Biochemist: The target is a DUF4939 domain-containing protein from Puccinia striiformis f. sp. tritici, the wheat stripe rust fungus, and the binder is a nanobody.

Target sequence: MSKSELQKQFEDLMKVTTEERALRQQAEADRQVAEAGRKIAEAKLAEITDDSDGIKLALPDQFDGTRGDKAEVYTSQVGLYMAANRKKFCTDRLKVIFCISNLTGPANIWAQPYSRLLLAEQEVKFDEFFAAFRGMYFDTEKML

Starting nanobody: EVQLVESGGGLVQAGGSLRLSCVASGIDVEKSFLAWYRQPPGNERDWVATIWRELIDYADSVKGRFTVSRDNAKNTLYLQMNSLEPEDTATYYCWDLYKDIWGQGTLVTVSS

Folding the sequences together gives this model.
Amino acid sequence: MSKSELQKQFEDLMKVTTEERALRQQAEADRQVAEAGRKIAEAKLAEITDDSDGIKLALPDQFDGTRGDKAEVYTSQVGLYMAANRKKFCTDRLKVIFCISNLTGPANIWAQPYSRLLLAEQEVKFDEFFAAFRGMYFDTEKML
Amino acid sequence: EVQLVESGGGLVQAGGSLRLSCVASGIDVEKSFLAWYRQPPGNERDWVATIWRELIDYADSVKGRFTVSRDNAKNTLYLQMNSLEPEDTATYYCWDLYKDIWGQGTLVTVSS
């Protein structure tokens, strides 16, 4: 093996190592962005649920992804809270943040693609989010 | 195109009754989360009531006097207002949560 061939093999190895390191850094950055978005949603929830200016209502029960009646109770509770405190929910972003902040377990996992969009400051339409939620968690028979 | 159109407002003496209507198009009132609001002259728009399926909630100030109902065949939401007081004077609006759409409002004036 010539000196030129050894030098090329070393340069190729260093390139692969640098590319792997960049991919790991990108994955870590993506994870940190998702975590920051969750923290922003939690802080915004605390601000939205501060009742110093609004009608005092209990926060919605947490929804874990049980289809049917519990999904409809969740819908009633989040809708009532947003309606009674409409000024605090002036954007689709805030409405979707509030909905996601009241999801747990499998339902929160289902909502993670929307959480990533919110963190990336991309548009999430409330009507589209909630249509997807109803499609996932409402009983088909009651939707007819 | 989604549209909400309120009607039935007018002048009524204290103690009287009125029924407001909100006719919807482009949405199905049976499947929608709907609300009534009111805006007293010179004041902000206040929540009055919500309806979602069979679940109806009222603001404390109107509970027992106001009744929300709907007619799914006519795609219409109603607000029955009884025992009206001068403090009920406002422009009344219906609202759809999902589309964030308002009607034009209907004026209710309650005189003593």

Where do they meet?

Structural biologist: On a mostly helical surface, where the target's G79, L80, M82, A83, F126 and F130 offer nonpolar contacts, and its E72, K87, K95 and D127 offer charges. Numbering is sequential along each chain, with no antibody scheme. Every structure and binding outcome here is computed rather than measured.

Biochemist: What does D100N do in the nanobody's CDR3?

Structural biologist: It is predicted to weaken binding greatly. D100 forms a salt bridge with target K95, and with asparagine the nanobody has no reliable placement. The two side chains are similar in shape, so the charge is probably what matters.

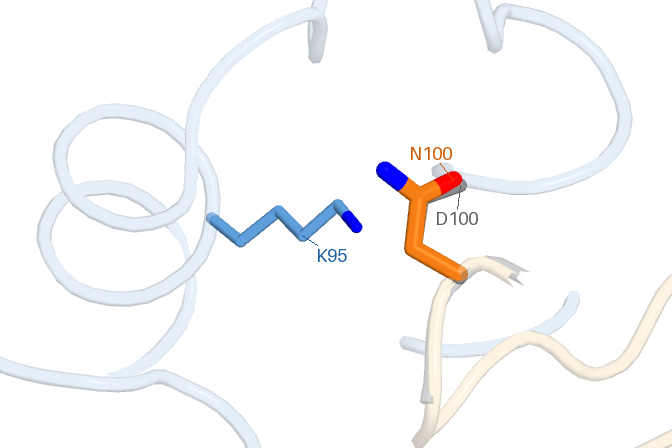
D100N is overlaid on the earlier pose near target K95, with the old side chain gray, the new one orange and target residues blue. In every panel, a dashed line is a polar contact in that particular model; the discussion ignores those that don't recur across predictions.

Biochemist: And L97V, in the same loop?

Structural biologist: That is also predicted to be very harmful. L97 rests against target M82 and F126, whereas the valine candidate yields no convincing complex. Valine is still hydrophobic, but may be too short to reach them.

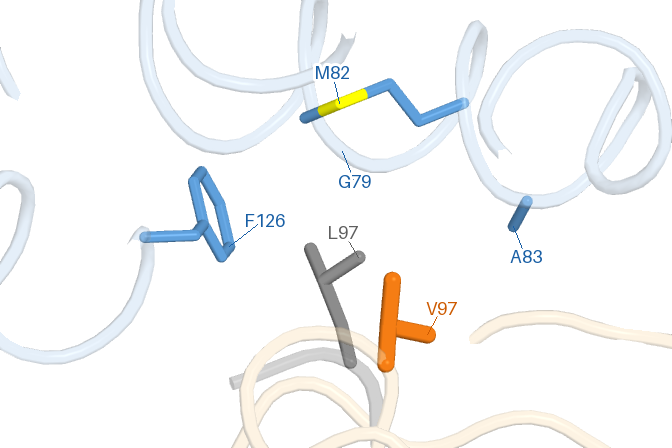
L97V is overlaid on the earlier pose beside target G79, M82, A83 and F126.

Biochemist: How about R53H, in CDR2?

Structural biologist: Binding is predicted to weaken sharply. R53 lies against target E72 and forms a salt bridge with it, while histidine leaves the binding arrangement uncertain. Being shorter and mostly neutral, histidine is probably a poor partner for that glutamate.

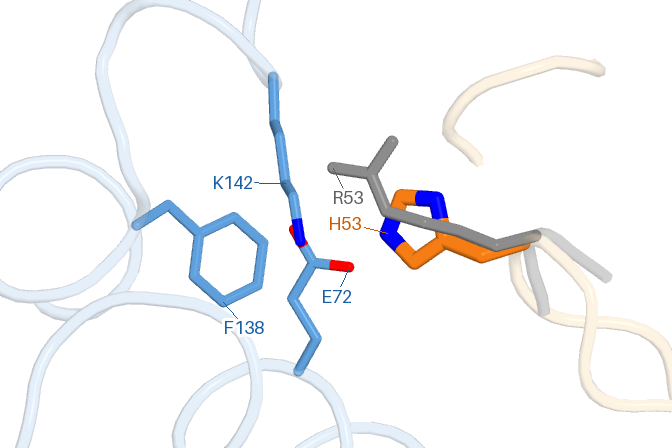
R53H is overlaid on the earlier pose near target E72, F138 and K142.

Biochemist: What happens with F33Q/K99R?

Structural biologist: The pair is predicted to be very harmful. F33 in CDR1 covers target G79, and K99 in CDR3 pairs with target D127. Glutamine puts a polar group in place of a ring, and arginine reshapes the positive charge. There is no dependable model of this complex, and I cannot separate their effects.

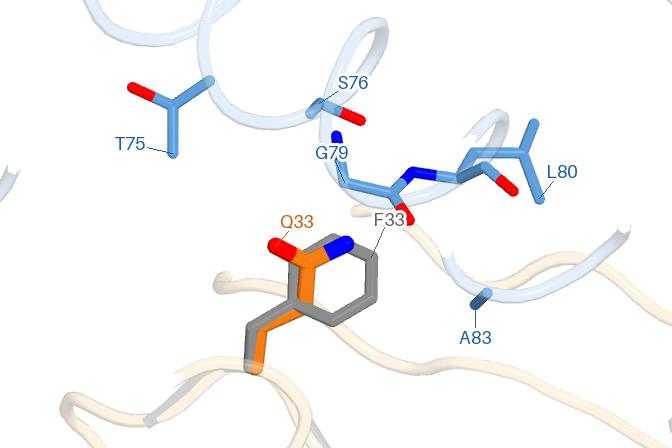
F33Q is overlaid on the earlier pose among target T75, S76, G79, L80 and A83.

Biochemist: And R53V?

Structural biologist: It is predicted to weaken binding greatly, with no trustworthy placement. Valine cannot replace the salt bridge to target E72, which again suggests a need for arginine's reach and charged tip. The starting design remains the incumbent, the best so far.

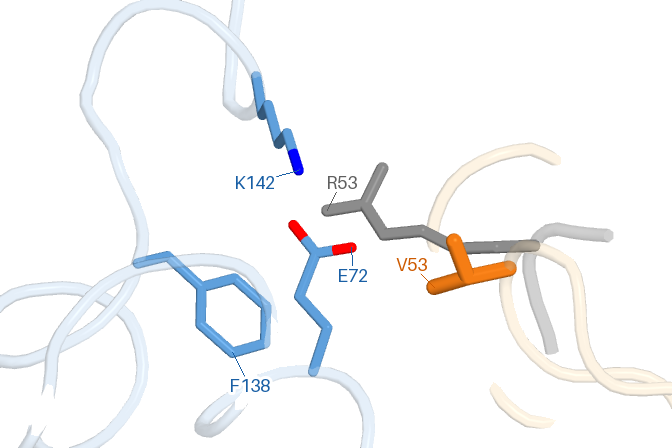
R53V is overlaid on the earlier pose near target E72, F138 and K142.

Biochemist: What about W52D, next door?

Structural biologist: This substitution is predicted to strengthen binding, and the candidate becomes the incumbent. Tryptophan lies across target T75, S76 and F138, while aspartate sits against S76 and hydrogen-bonds to it. That bond may help, or the bulky tryptophan may simply fit awkwardly.

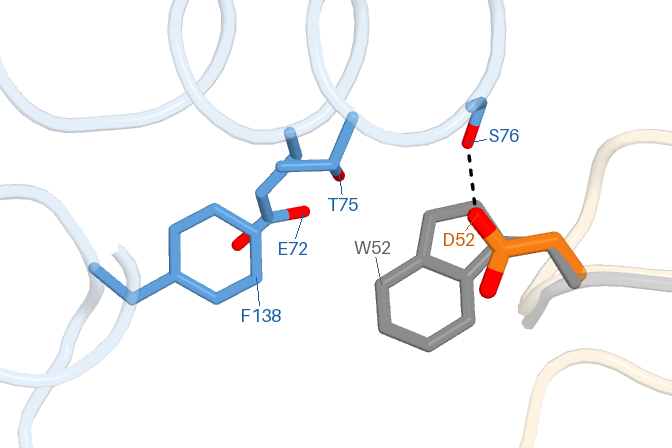
W52D is shown with target E72, T75, S76 and F138.

Biochemist: With D52 in place, what does Y98F do in CDR3?

Structural biologist: It is predicted to be harmless, with no real gain, so the incumbent stays. Tyrosine contacts target F130 and R134, and phenylalanine contacts F126 and F130. The hydroxyl seems dispensable on this aromatic patch.

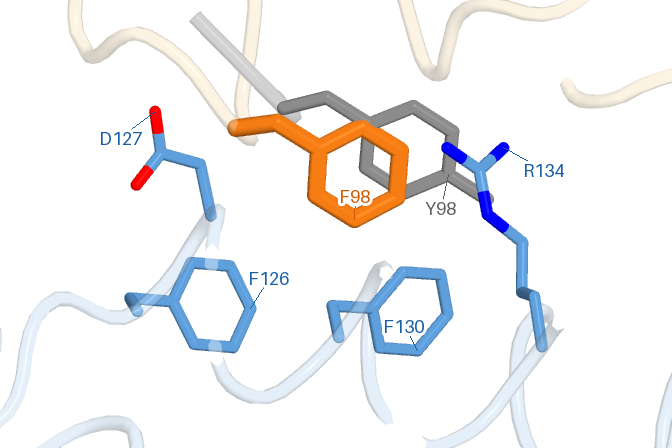
Y98F is shown with target F126, D127, F130 and R134.

Biochemist: How does R53K fare?

Structural biologist: It is predicted to weaken binding. The incumbent's arginine leans on target E72, but lysine ends up near target K142, where the like charges may repel. Positive charge alone is apparently not enough here.

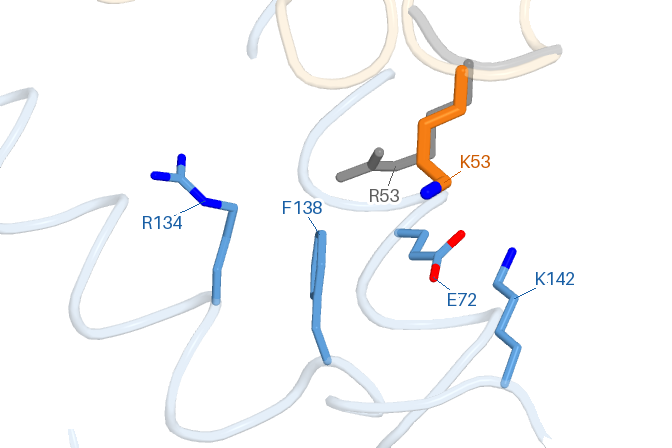
R53K is shown with target E72, R134, F138 and K142.

Biochemist: What about L55F/Y98F?

Structural biologist: Together they are predicted to be helpful, and both carry forward. In CDR2, L55 only grazes target S76, whereas F55 lies against E72, V73 and S76. F98 keeps tyrosine's contacts with target F130 and R134 and adds F126. Since Y98F alone changes little, the broader ring at 55 probably supplies the gain. It comes even though binder E54 approaches the like-charged target E72 and binder F33 loses touch with target S76.

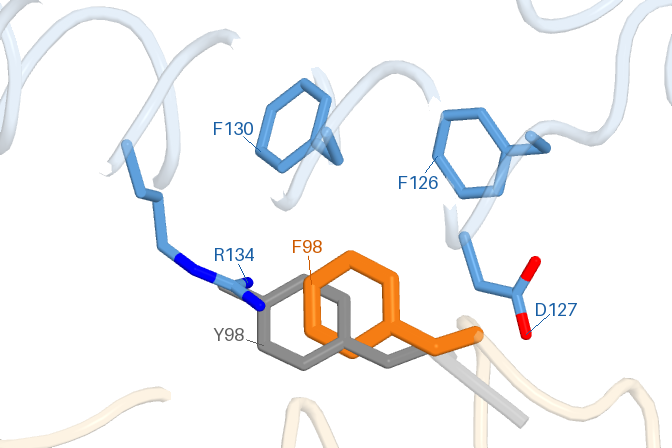
The Y98F substitution of this pair is shown with target F126, D127, F130 and R134.

Biochemist: From there, what does F55I/F98Y do?

Structural biologist: It is predicted to leave binding about the same, and the incumbent stands. The binder's I55 touches only target S76, giving up E72 and V73, while Y98 keeps the same partners as F98. Binder F33 and D52 both gain contact with target S76, which may compensate for the smaller side chain.

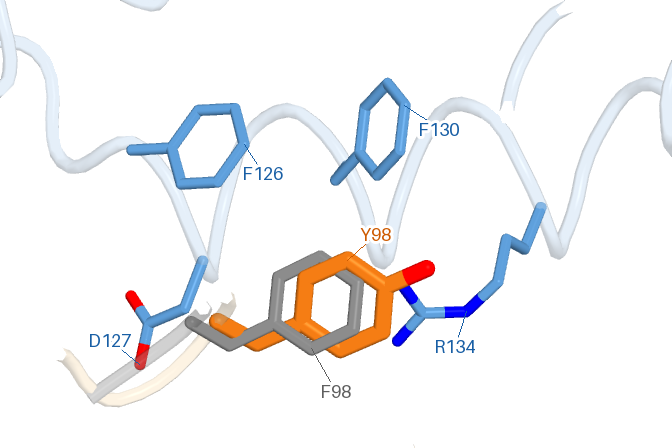
F98Y is shown with target F126, D127, F130 and R134.

Biochemist: And D52F?

Structural biologist: It is predicted to strengthen binding, giving a new incumbent. By this stage D52 only brushes target T75 and S76, whereas phenylalanine settles against both, plus E72 and F138. Binder F33 and K99 gain contact with target S76 and D127, respectively, although binder R53 loses its contact with target F138 and a hydrogen bond to the E72 backbone. Phenylalanine may fill space that aspartate leaves open, without tryptophan's bulk.

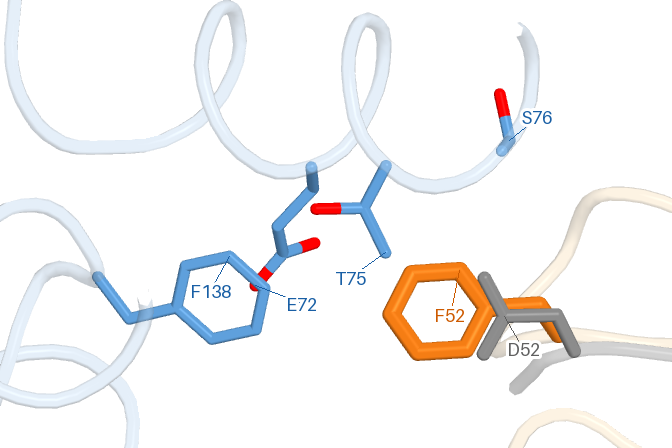
D52F is shown with target E72, T75, S76 and F138.

Biochemist: What does F52L do at that position?

Structural biologist: It is predicted to be very harmful. F52 spans target E72, T75, S76 and F138, and with leucine no convincing complex emerges. A flat ring may suit this surface better than a branched hydrophobic chain. Aspartate is accommodated in earlier candidates, though, so size alone cannot explain it.

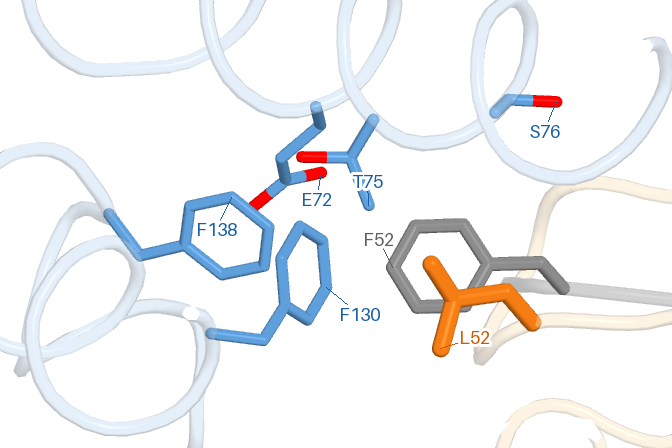
F52L is shown with target E72, T75, S76, F130 and F138.

Biochemist: And F98Y by itself?

Structural biologist: That is predicted to be harmless but no improvement, so F98 stays. Tyrosine keeps target F130 and R134 and loses F126. Either ring seems to serve.

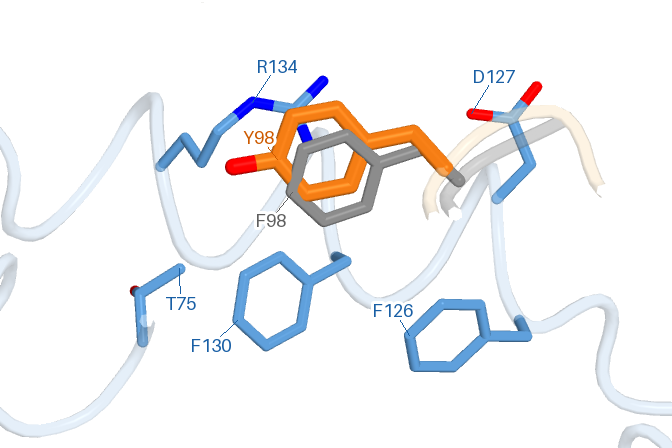
F98Y is shown with target T75, F126, D127, F130 and R134.

Biochemist: What about F33L/F98Y?

Structural biologist: Binding is predicted to weaken greatly. The incumbent's F33 covers target S76 and G79, and its F98 meets F126, F130 and R134, but this candidate cannot be placed reliably. Because F98Y alone is tolerated, F33L is the likely cause. Glycine leaves the helix backbone exposed, and a flat ring may cover it better than leucine does.

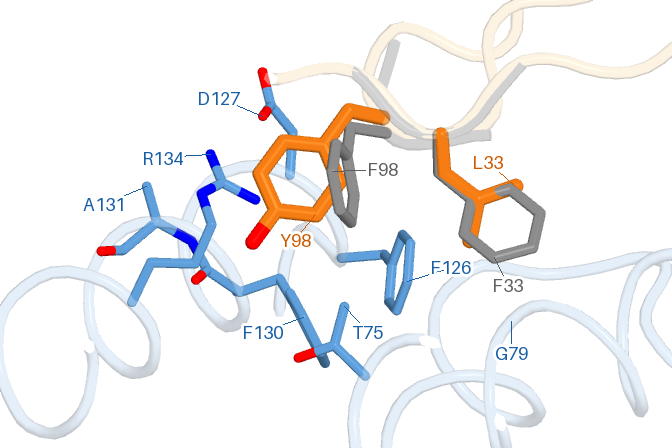
F33L/F98Y is overlaid on the earlier pose, with target residues including G79, F126, F130 and R134.

Biochemist: How does F52Y/F98L fare?

Structural biologist: It is predicted to be very harmful, and no dependable pose shows the new contacts. Tyrosine adds a hydroxyl where F52 meets target E72, T75, S76 and F138, while leucine removes the ring facing target F126, F130 and R134. Either substitution, or both, could be responsible.

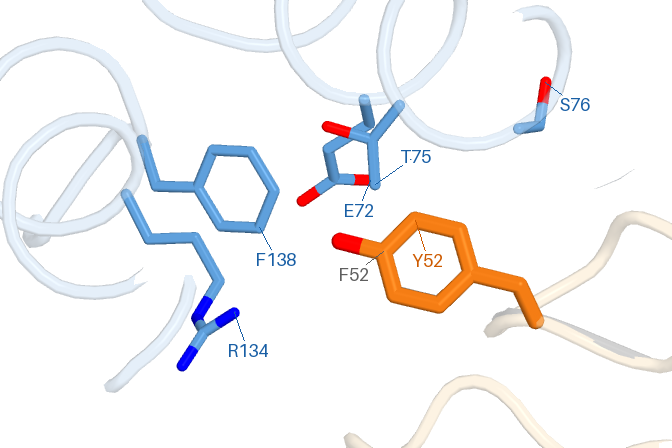
F52Y is overlaid on the earlier pose near target E72, T75, S76, R134 and F138.

Biochemist: Which design comes out best overall?

Structural biologist: The one carrying W52F/L55F/Y98F relative to the start. It is predicted to bind far better than the starting nanobody, with a confidently modelled interface.

Final nanobody: EVQLVESGGGLVQAGGSLRLSCVASGIDVEKSFLAWYRQPPGNERDWVATIFREFIDYADSVKGRFTVSRDNAKNTLYLQMNSLEPEDTATYYCWDLFKDIWGQGTLVTVSS

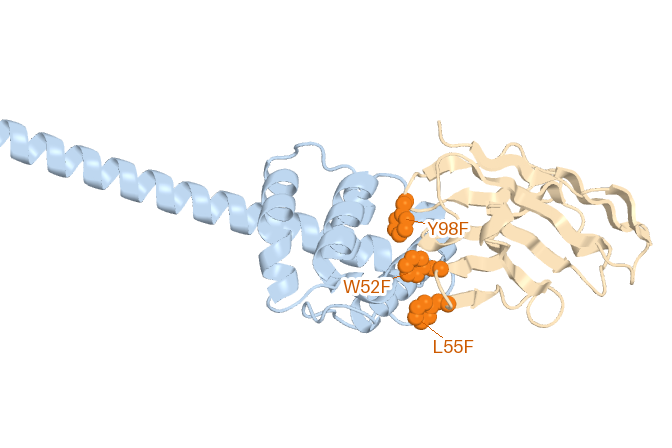
The whole final complex is shown with the target pale blue, the binder pale orange and the side chains that differ from the start as orange spheres.

Biochemist: So what does this target want from a binder?

Structural biologist: The predictions favor aromatic rings along the target helix from E72 to G79, with phenylalanine at binder positions 33, 52 and 55, though isoleucine at 55 is tolerated alongside Y98. In CDR3 they favor leucine at 97 against target M82 and F126, and phenylalanine or tyrosine at 98 against target F130. They also favor two charged anchors, binder R53 for target E72 and binder D100 for target K95.

The modelled interface also pairs binder K99 with target D127, and sets framework residues Y37, E44, W47 and W102, with W95 of CDR3, against the target stretch from L80 to K87. None of these is tested individually.

In the binder, the predictions argue against neutralizing D100, shortening L97, replacing R53 even with lysine, or putting leucine at 52, and probably against giving up the ring at 33.